The target is a phage protein: MFDKATRLKLRFNSNKGQLSVEQVWDLSLTALNEMAKGLSRELKAATVDDEDFIGNNTSVDTQLLQLRFDIVKSIINTKLKERDDSLSAAEKREHNQAILELIKKKQQEELAGKSVEELQALLK

The starting binder is a nanobody, numbered sequentially along its chain: QLQLVESGGGLVQAGGSMRLSCAASRNIKYYIMGWHRQAPGKQRELVAKIDGGDTDYADSVKGRFTISRDNTKNTVYLQMNSLKVEDTAVYYCAASLFKSPNTYWGQGTQVTVSS

Co-folded model of the target and the binder:
């Protein structure tokens, strides 16, 4: 995967220009996540085009796009593992509790967005 | 709990410089660190943040303020140059993990810029 990227001199689009793989490793998790989301959108569009002659990418270009996405995901996962290995049990618990509270809030907002009729349908 | 303690605030003449420090009680290597400020009668606003090697600044301070970090000292700095009266505020250090809703805040340090 990474050996193929270096042999091809693969580049990654960013708001600061075209990045090498080494430069992608230096990105923050926030920047890497945005890059991965962009690549995911491009890959989904290219996959549709492969089944339809109205498209903007060839099968080779789709393979390179997939390689970029896999590399970025691999870097994210490695950096997340490094972070998680360095966090204490208390820090992990604090993080998880915060996520659980957000989930509860979103569930309550979904219920609050229902009409009176929809809420009445939930009564037992 | 991650604790953050700001220092370095005080009174400074317009055009002067000041350096704020934020000492953290834990390793901050994997935290997104930031400085926010709140002027009287205004909402708290982001001034600068540092996330790994990436820095970002509010337009009002771009070119004048520099955020930096020393992970070996668990400390974040805000170097403030060319200070203006409009920079008068309480400055808060903030920390969060990527994709965590928790933000840890310091107590704040007053910065007053006199003309």
């Amino acid at each position: 995967m990474f050996d193929k990227a270096t042999r091809l001199k693969l580049r990654f689009n960013s708001n600061k220009g075209q990045l090498s793989v080494e430069q992608v490793w230096d990105l923050s998790l926030t920047a890497l996540n945005e890059m991965a989301k962009g690549l995911s959108r491009e890959l989904k569009a290219a996959t549709v085009d492969d089944e339809d002659f109205i498209g903007n990418n060839t099968s080779v270009d789709t393979q390179l796009l997939q390689l970029r996405f896999d590399i970025v995901k691999s870097i994210i996962n490695t950096k997340l593992k490094e972070r998680d290995d360095s966090l204490s049990a208390a820090e992990k618990r604090e993080h998880n509790q915060a996520i659980l509270e957000l989930i509860k809030k979103k569930q309550q907002e979904e219920l609050a967005g229902k009409s009176v009729e929809e809420l009445q349908a939930l009564l037992k | 709990q991650l604790q953050l303690v700001e220092s370095g605030g005080g009174l400074v003449q317009a055009g002067g410089s000041m350096r704020l420090s934020c000492a953290a009680s834990r390793n901050i290597k994997y935290y997104i660190m930031g400085w926010h400020r709140q002027a009287p009668g205004k909402q708290r606003e982001l001034v600068a943040k540092i996330d790994g090697g990436d820095t970002d600044y509010a337009d009002s301070v771009k070119g004048r303020f520099t955020i930096s970090r020393d992970n070996t000292k668990n400390t974040v700095y805000l170097q403030m140059n060319s200070l203006k009266v409009e920079d008068t505020a309480v400055y808060y250090c903030a920390a969060s993990l990527f994709k965590s809703p928790n933000t840890y805040w310091g107590q704040g340090t007053q910065v007053t810029v006199s003309s």

Every structure and every change in binding described here is computed, not measured.

The first candidate carries N102→W in the binder's CDR3 loop, and the predicted interface is far less stable. In the parent, meaning the best design so far, N102 hydrogen-bonds to the backbone of target E94 and rests against target A98. With tryptophan there is no reliable bound pose, perhaps because the large ring cannot fit so close to the helix. The starting design remains the parent.

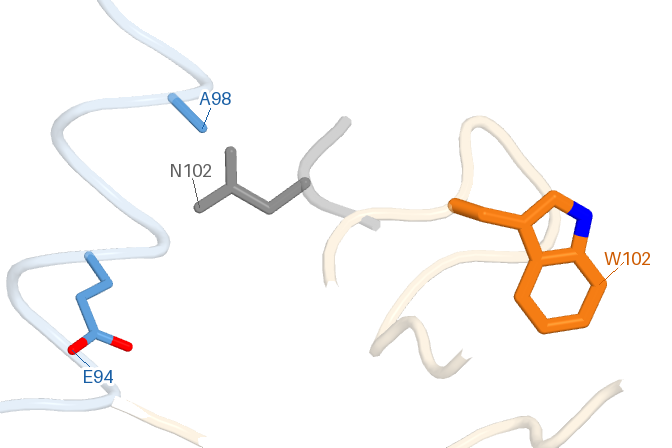
N102→W is laid onto the parent's pose, with the old side chain in gray, the new one in orange, and target E94 and A98 in blue. The close-ups each come from a single predicted structure, whose polar contacts are dashed; the text goes by what most predictions agree on, which may be fewer bonds.

Checked computationally, Y31→S in CDR1 looks like a major downgrade. The binder's tyrosine donates a hydrogen bond to target E91, while the serine version cannot be placed with confidence. Serine also has a hydroxyl, but probably holds it too close to the backbone to reach the glutamate. Y31 stays.

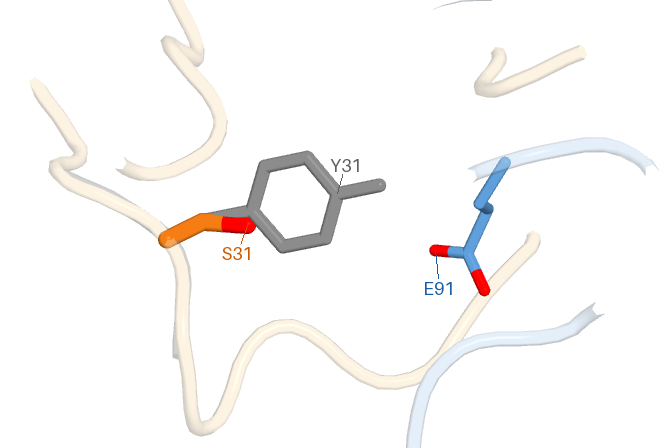
Y31→S is overlaid on the parent's pose beside target E91.

Taken on its own, L97→E in CDR3 is predicted to strongly disfavor binding. Binder L97 lies against target L87, a hydrophobic pairing of leucines. Glutamate yields no dependable complex, plausibly because a charged group would have to shed water to sit on that greasy surface. The edit is dropped.

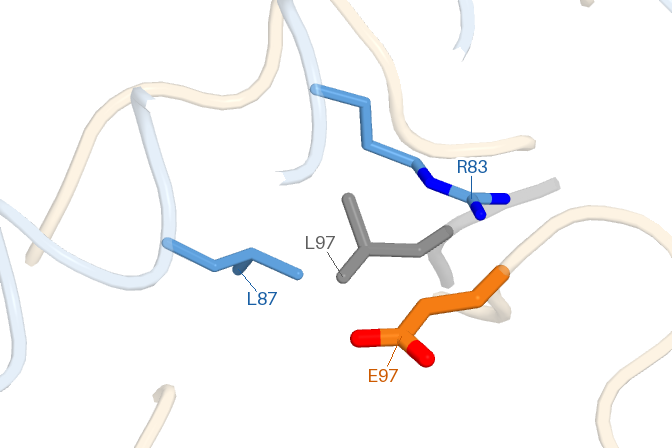
L97→E is shown with target R83 and L87.

The binder is next altered by L97→F, and its modelled grip on the target loosens. Phenylalanine keeps the position hydrophobic and costs less than glutamate, yet it leaves the binding pose uncertain. The contact with target L87 may depend on shape too, with a branched side chain fitting better than a flat ring. The parent keeps its leucine.

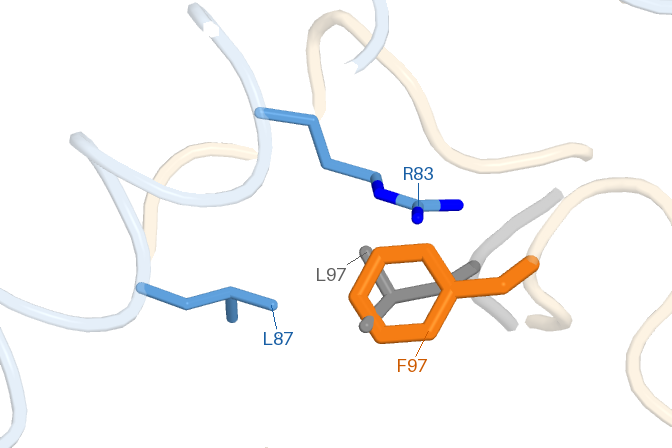
L97→F is shown near target R83 and L87.

Set against the parent, the F98→R candidate is predicted to bind far more weakly. In CDR3, F98 nestles against target L29, T30 and N33, while its backbone hydrogen-bonds to target R83. No convincing pose emerges with arginine. A flexible, charged side chain is likely a poor substitute for the ring, especially near the positive charge of R83, and F98 is retained.

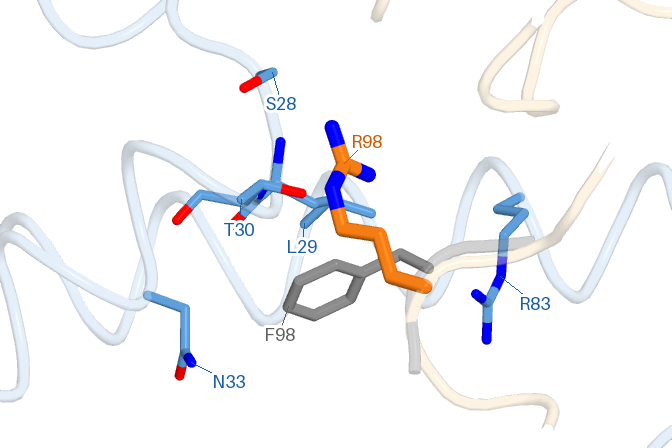
F98→R is laid onto the parent's pose among target S28, L29, T30, N33 and R83.

After N102→L, the modelled interface is plausibly more stable. The binder gives up the asparagine's hydrogen bond to the backbone of target E94 and, in this model, its contact with A98. Leucine instead leans on E94, which also gains a hydrogen bond from the backbone of binder Q1. A medium-sized hydrophobic group may suit the glutamate's carbon stem, where tryptophan seems too bulky. This candidate becomes the parent.

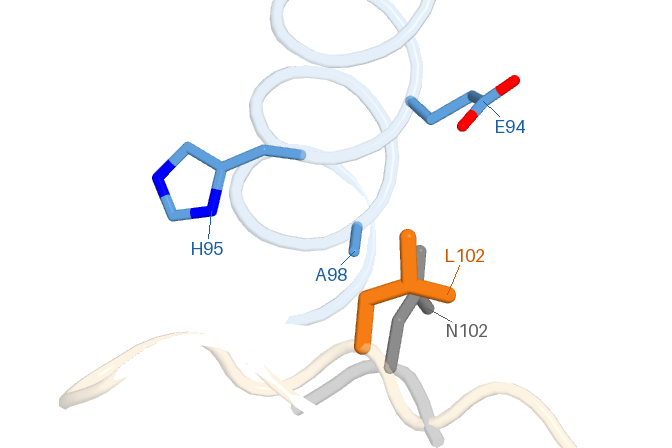
N102→L is shown with target E94, H95 and A98.

In silico, Y30→A in CDR1 looks like a wash. Binder Y30 touches target R83 and S86, whereas alanine reaches only R83. Elsewhere, binder D51 picks up a hydrogen bond to the backbone of target T30. Either the ring contributes little or the new bond offsets its loss. With no clear gain, the tyrosine stays.

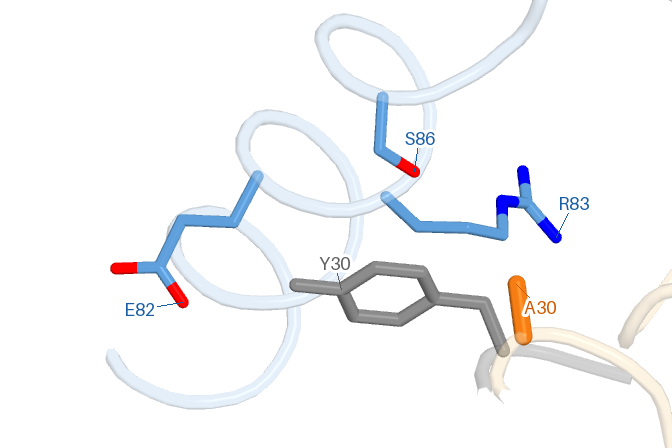
Y30→A is shown beside target E82, R83 and S86.

By itself, D51→R in CDR2 appears in the predictions to disfavor binding severely. The parent's aspartate sits against target S28 and hydrogen-bonds to T30, near the start of a helix, where a short acidic side chain is often welcome. Arginine leaves no trustworthy pose, and its length, its reversed charge or both could be responsible. D51 is kept.

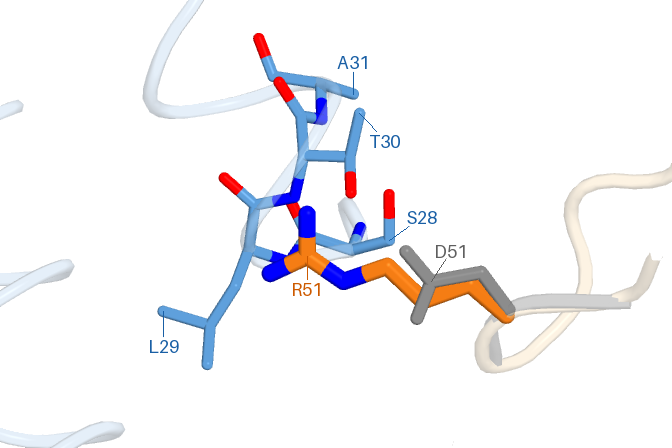
D51→R is overlaid on the parent's pose with target S28, L29, T30 and A31.

The edit P101→L alters CDR3, and the binder's predicted hold becomes much looser. P101 fits against target A98 and I99 on the face of a helix, but the leucine candidate has no well-defined placement. Since both residues are nonpolar, what matters is probably proline's compact shape or the way it restrains the loop. The parent is unchanged.

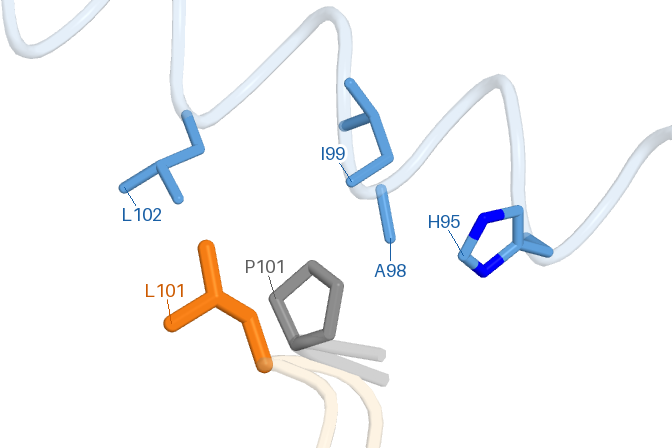
P101→L is laid onto the parent's pose next to target H95, A98, I99 and L102.

When the F98→L candidate is compared with the parent, its computed binding is inferior. The setback is smaller than with arginine, though the pose is again too uncertain to read contacts from. Leucine preserves the hydrophobic character but may be too small to span target L29, T30 and N33 as the ring does. Phenylalanine remains.

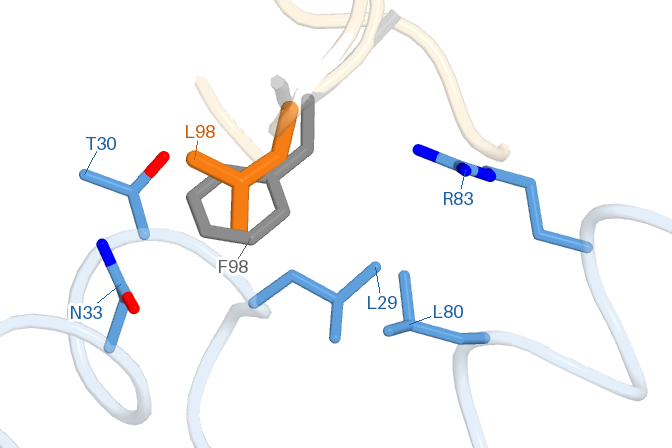
F98→L is shown among target L29, T30, N33, L80 and R83.

With L97→R, the interface is expected to be much less stable. The parent's contact with target L87 gives way to a complex that cannot be modelled reliably. Both charges have now fared worse here than phenylalanine, which suggests that the site needs a nonpolar partner. The edit is discarded.

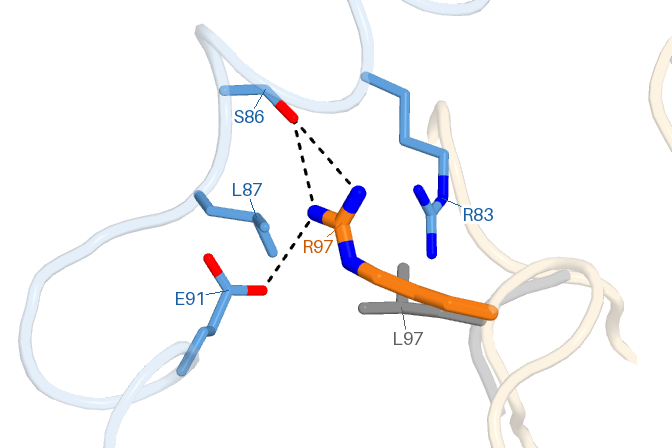
L97→R is shown with target R83, S86, L87 and E91.

Tested by computation, G52→Q in CDR2 looks like an upgrade. Glycine makes no lasting contact with the target, while glutamine settles against target S28. Its neighbors on the binder engage more closely too: D51 presses on target T30 and hydrogen-bonds to its backbone, and D54 rests against S28. The added side chain may fill a gap and help seat the whole loop. Q52 joins L102 in the new parent.

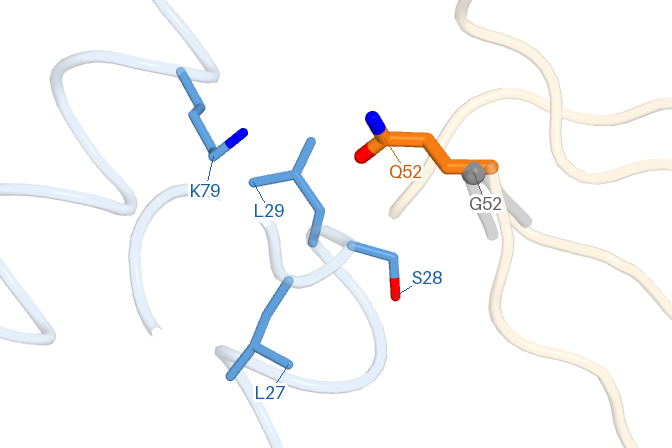
G52→Q is shown with target L27, S28, L29 and K79.

Applied alone to this updated parent, L97→E is again predicted to weigh heavily against binding. As before, replacing the leucine that meets target L87 leaves no credible pose. The gains at binder positions 52 and 102 apparently cannot make up for a charge at this hydrophobic contact, so L97 stays.

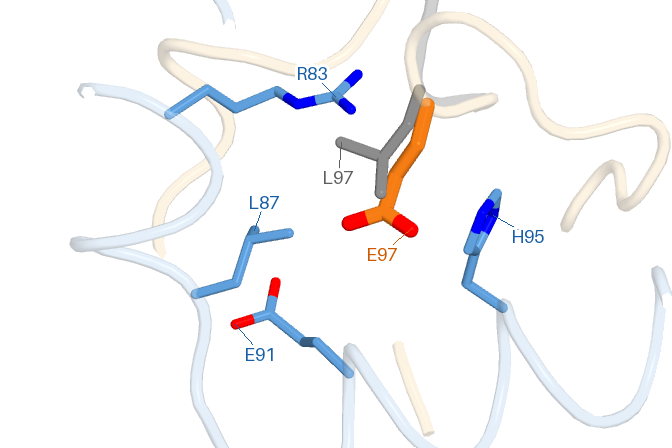
L97→E is overlaid on the parent's pose near target R83, L87, E91 and H95.

The binder is then altered by Y30→W, and its computed grip stays about as it was. Tyrosine touches target R83 and S86, whereas tryptophan spreads across L29, K79, E82 and R83. Meanwhile, binder D51 loses its packing and backbone hydrogen bond with target T30, and binder D54 no longer rests against S28. The broader contact in CDR1 may be cancelled by poorer seating of CDR2. The parent keeps Y30.

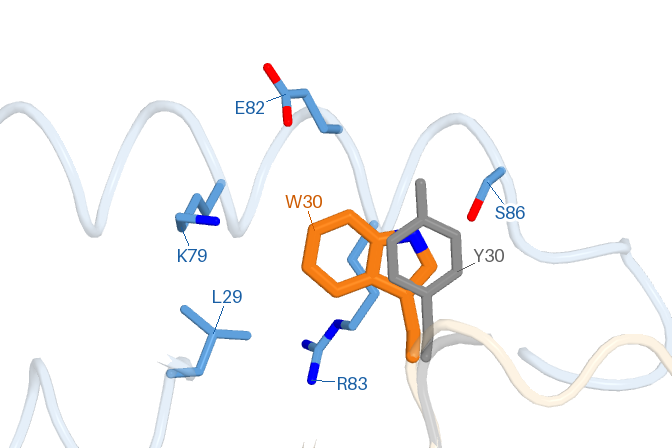
Y30→W is shown against target L29, K79, E82, R83 and S86.

Set beside the parent, the G53→D candidate shows superior predicted binding. Neither glycine nor aspartate at this CDR2 position touches the target consistently, so direct contacts do not explain the result. Next door, binder Q52 gains a hydrogen bond to the backbone of target D26, while binder D54 loses its packing against S28. A shift in loop shape or a longer-range attraction to target K16 is possible, though neither is established. The edit is carried forward.

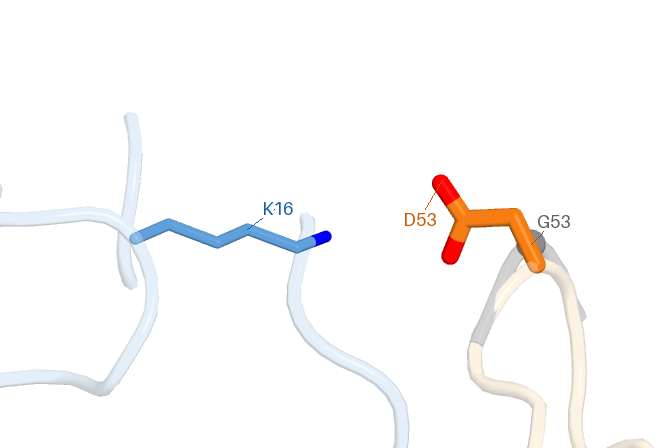
G53→D is shown with target K16.

After F98→I, the modelled interface is plausibly less stable. Isoleucine keeps the backbone hydrogen bond to target R83 and still touches L29, but it no longer reaches T30 or N33. Farther away, binder R26 switches its salt bridge from target E94 to E91, and binder Q1 comes to lie against E94. As with leucine, a smaller aliphatic side chain seems unable to cover the patch that the ring does. F98 stays.

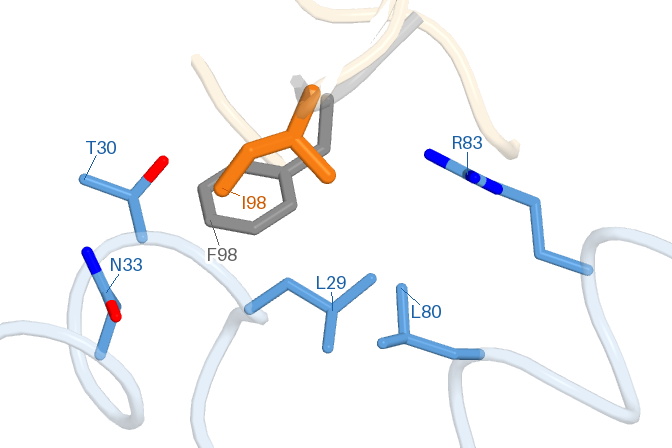
F98→I is shown among target L29, T30, N33, L80 and R83.

The best design overall combines N102→L, G52→Q and G53→D. It is predicted to bind far better than the starting nanobody, with moderate confidence in the modelled interface.

Its sequence is: QLQLVESGGGLVQAGGSMRLSCAASRNIKYYIMGWHRQAPGKQRELVAKIDQDDTDYADSVKGRFTISRDNTKNTVYLQMNSLKVEDTAVYYCAASLFKSPLTYWGQGTQVTVSS

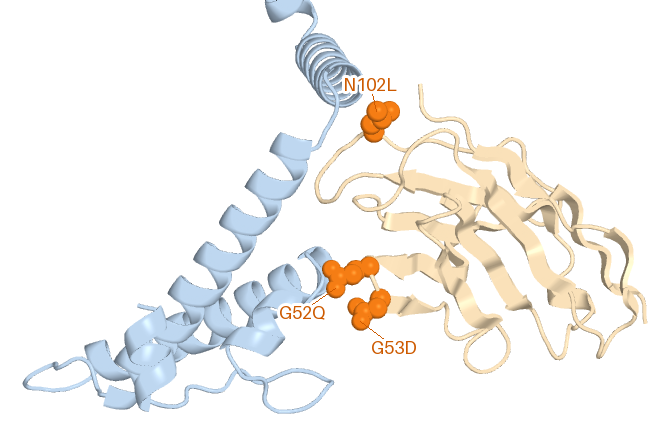
The whole final complex is shown with the target in pale blue, the binder in pale orange, and the side chains that differ from the start as orange spheres.

The predictions favor a binder whose CDR3 brings closely fitted nonpolar side chains to the target's helices. That means leucine at 97 against target L87, phenylalanine at 98 across target L29, T30 and N33, and proline at 101 against target A98, I99 and L102. At the binder's own position 102, leucine is preferred, and in the final model it lies on target E94 and A98.

Around this core, the models favor polar contacts. Binder Y31 reaches target E91, and a short acidic residue at 51 meets target S28 and T30. CDR2 also benefits from glutamine at 52, facing target D26 and S28, and from aspartate at 53, whose effect seems indirect. Binder R26 and Y104 pair with target E94, D54 with S28, and S100 with H95, although no edit tests their importance. Binder position 30 is tolerant, accepting alanine or tryptophan with little predicted change.

What the predictions advise against is a charge at 97, arginine at 51 or 98, and a short serine at 31. Hydrophobic swaps of the wrong shape are disfavored as well: an aromatic ring at 97, leucine or isoleucine at 98, leucine at 101, and tryptophan at 102.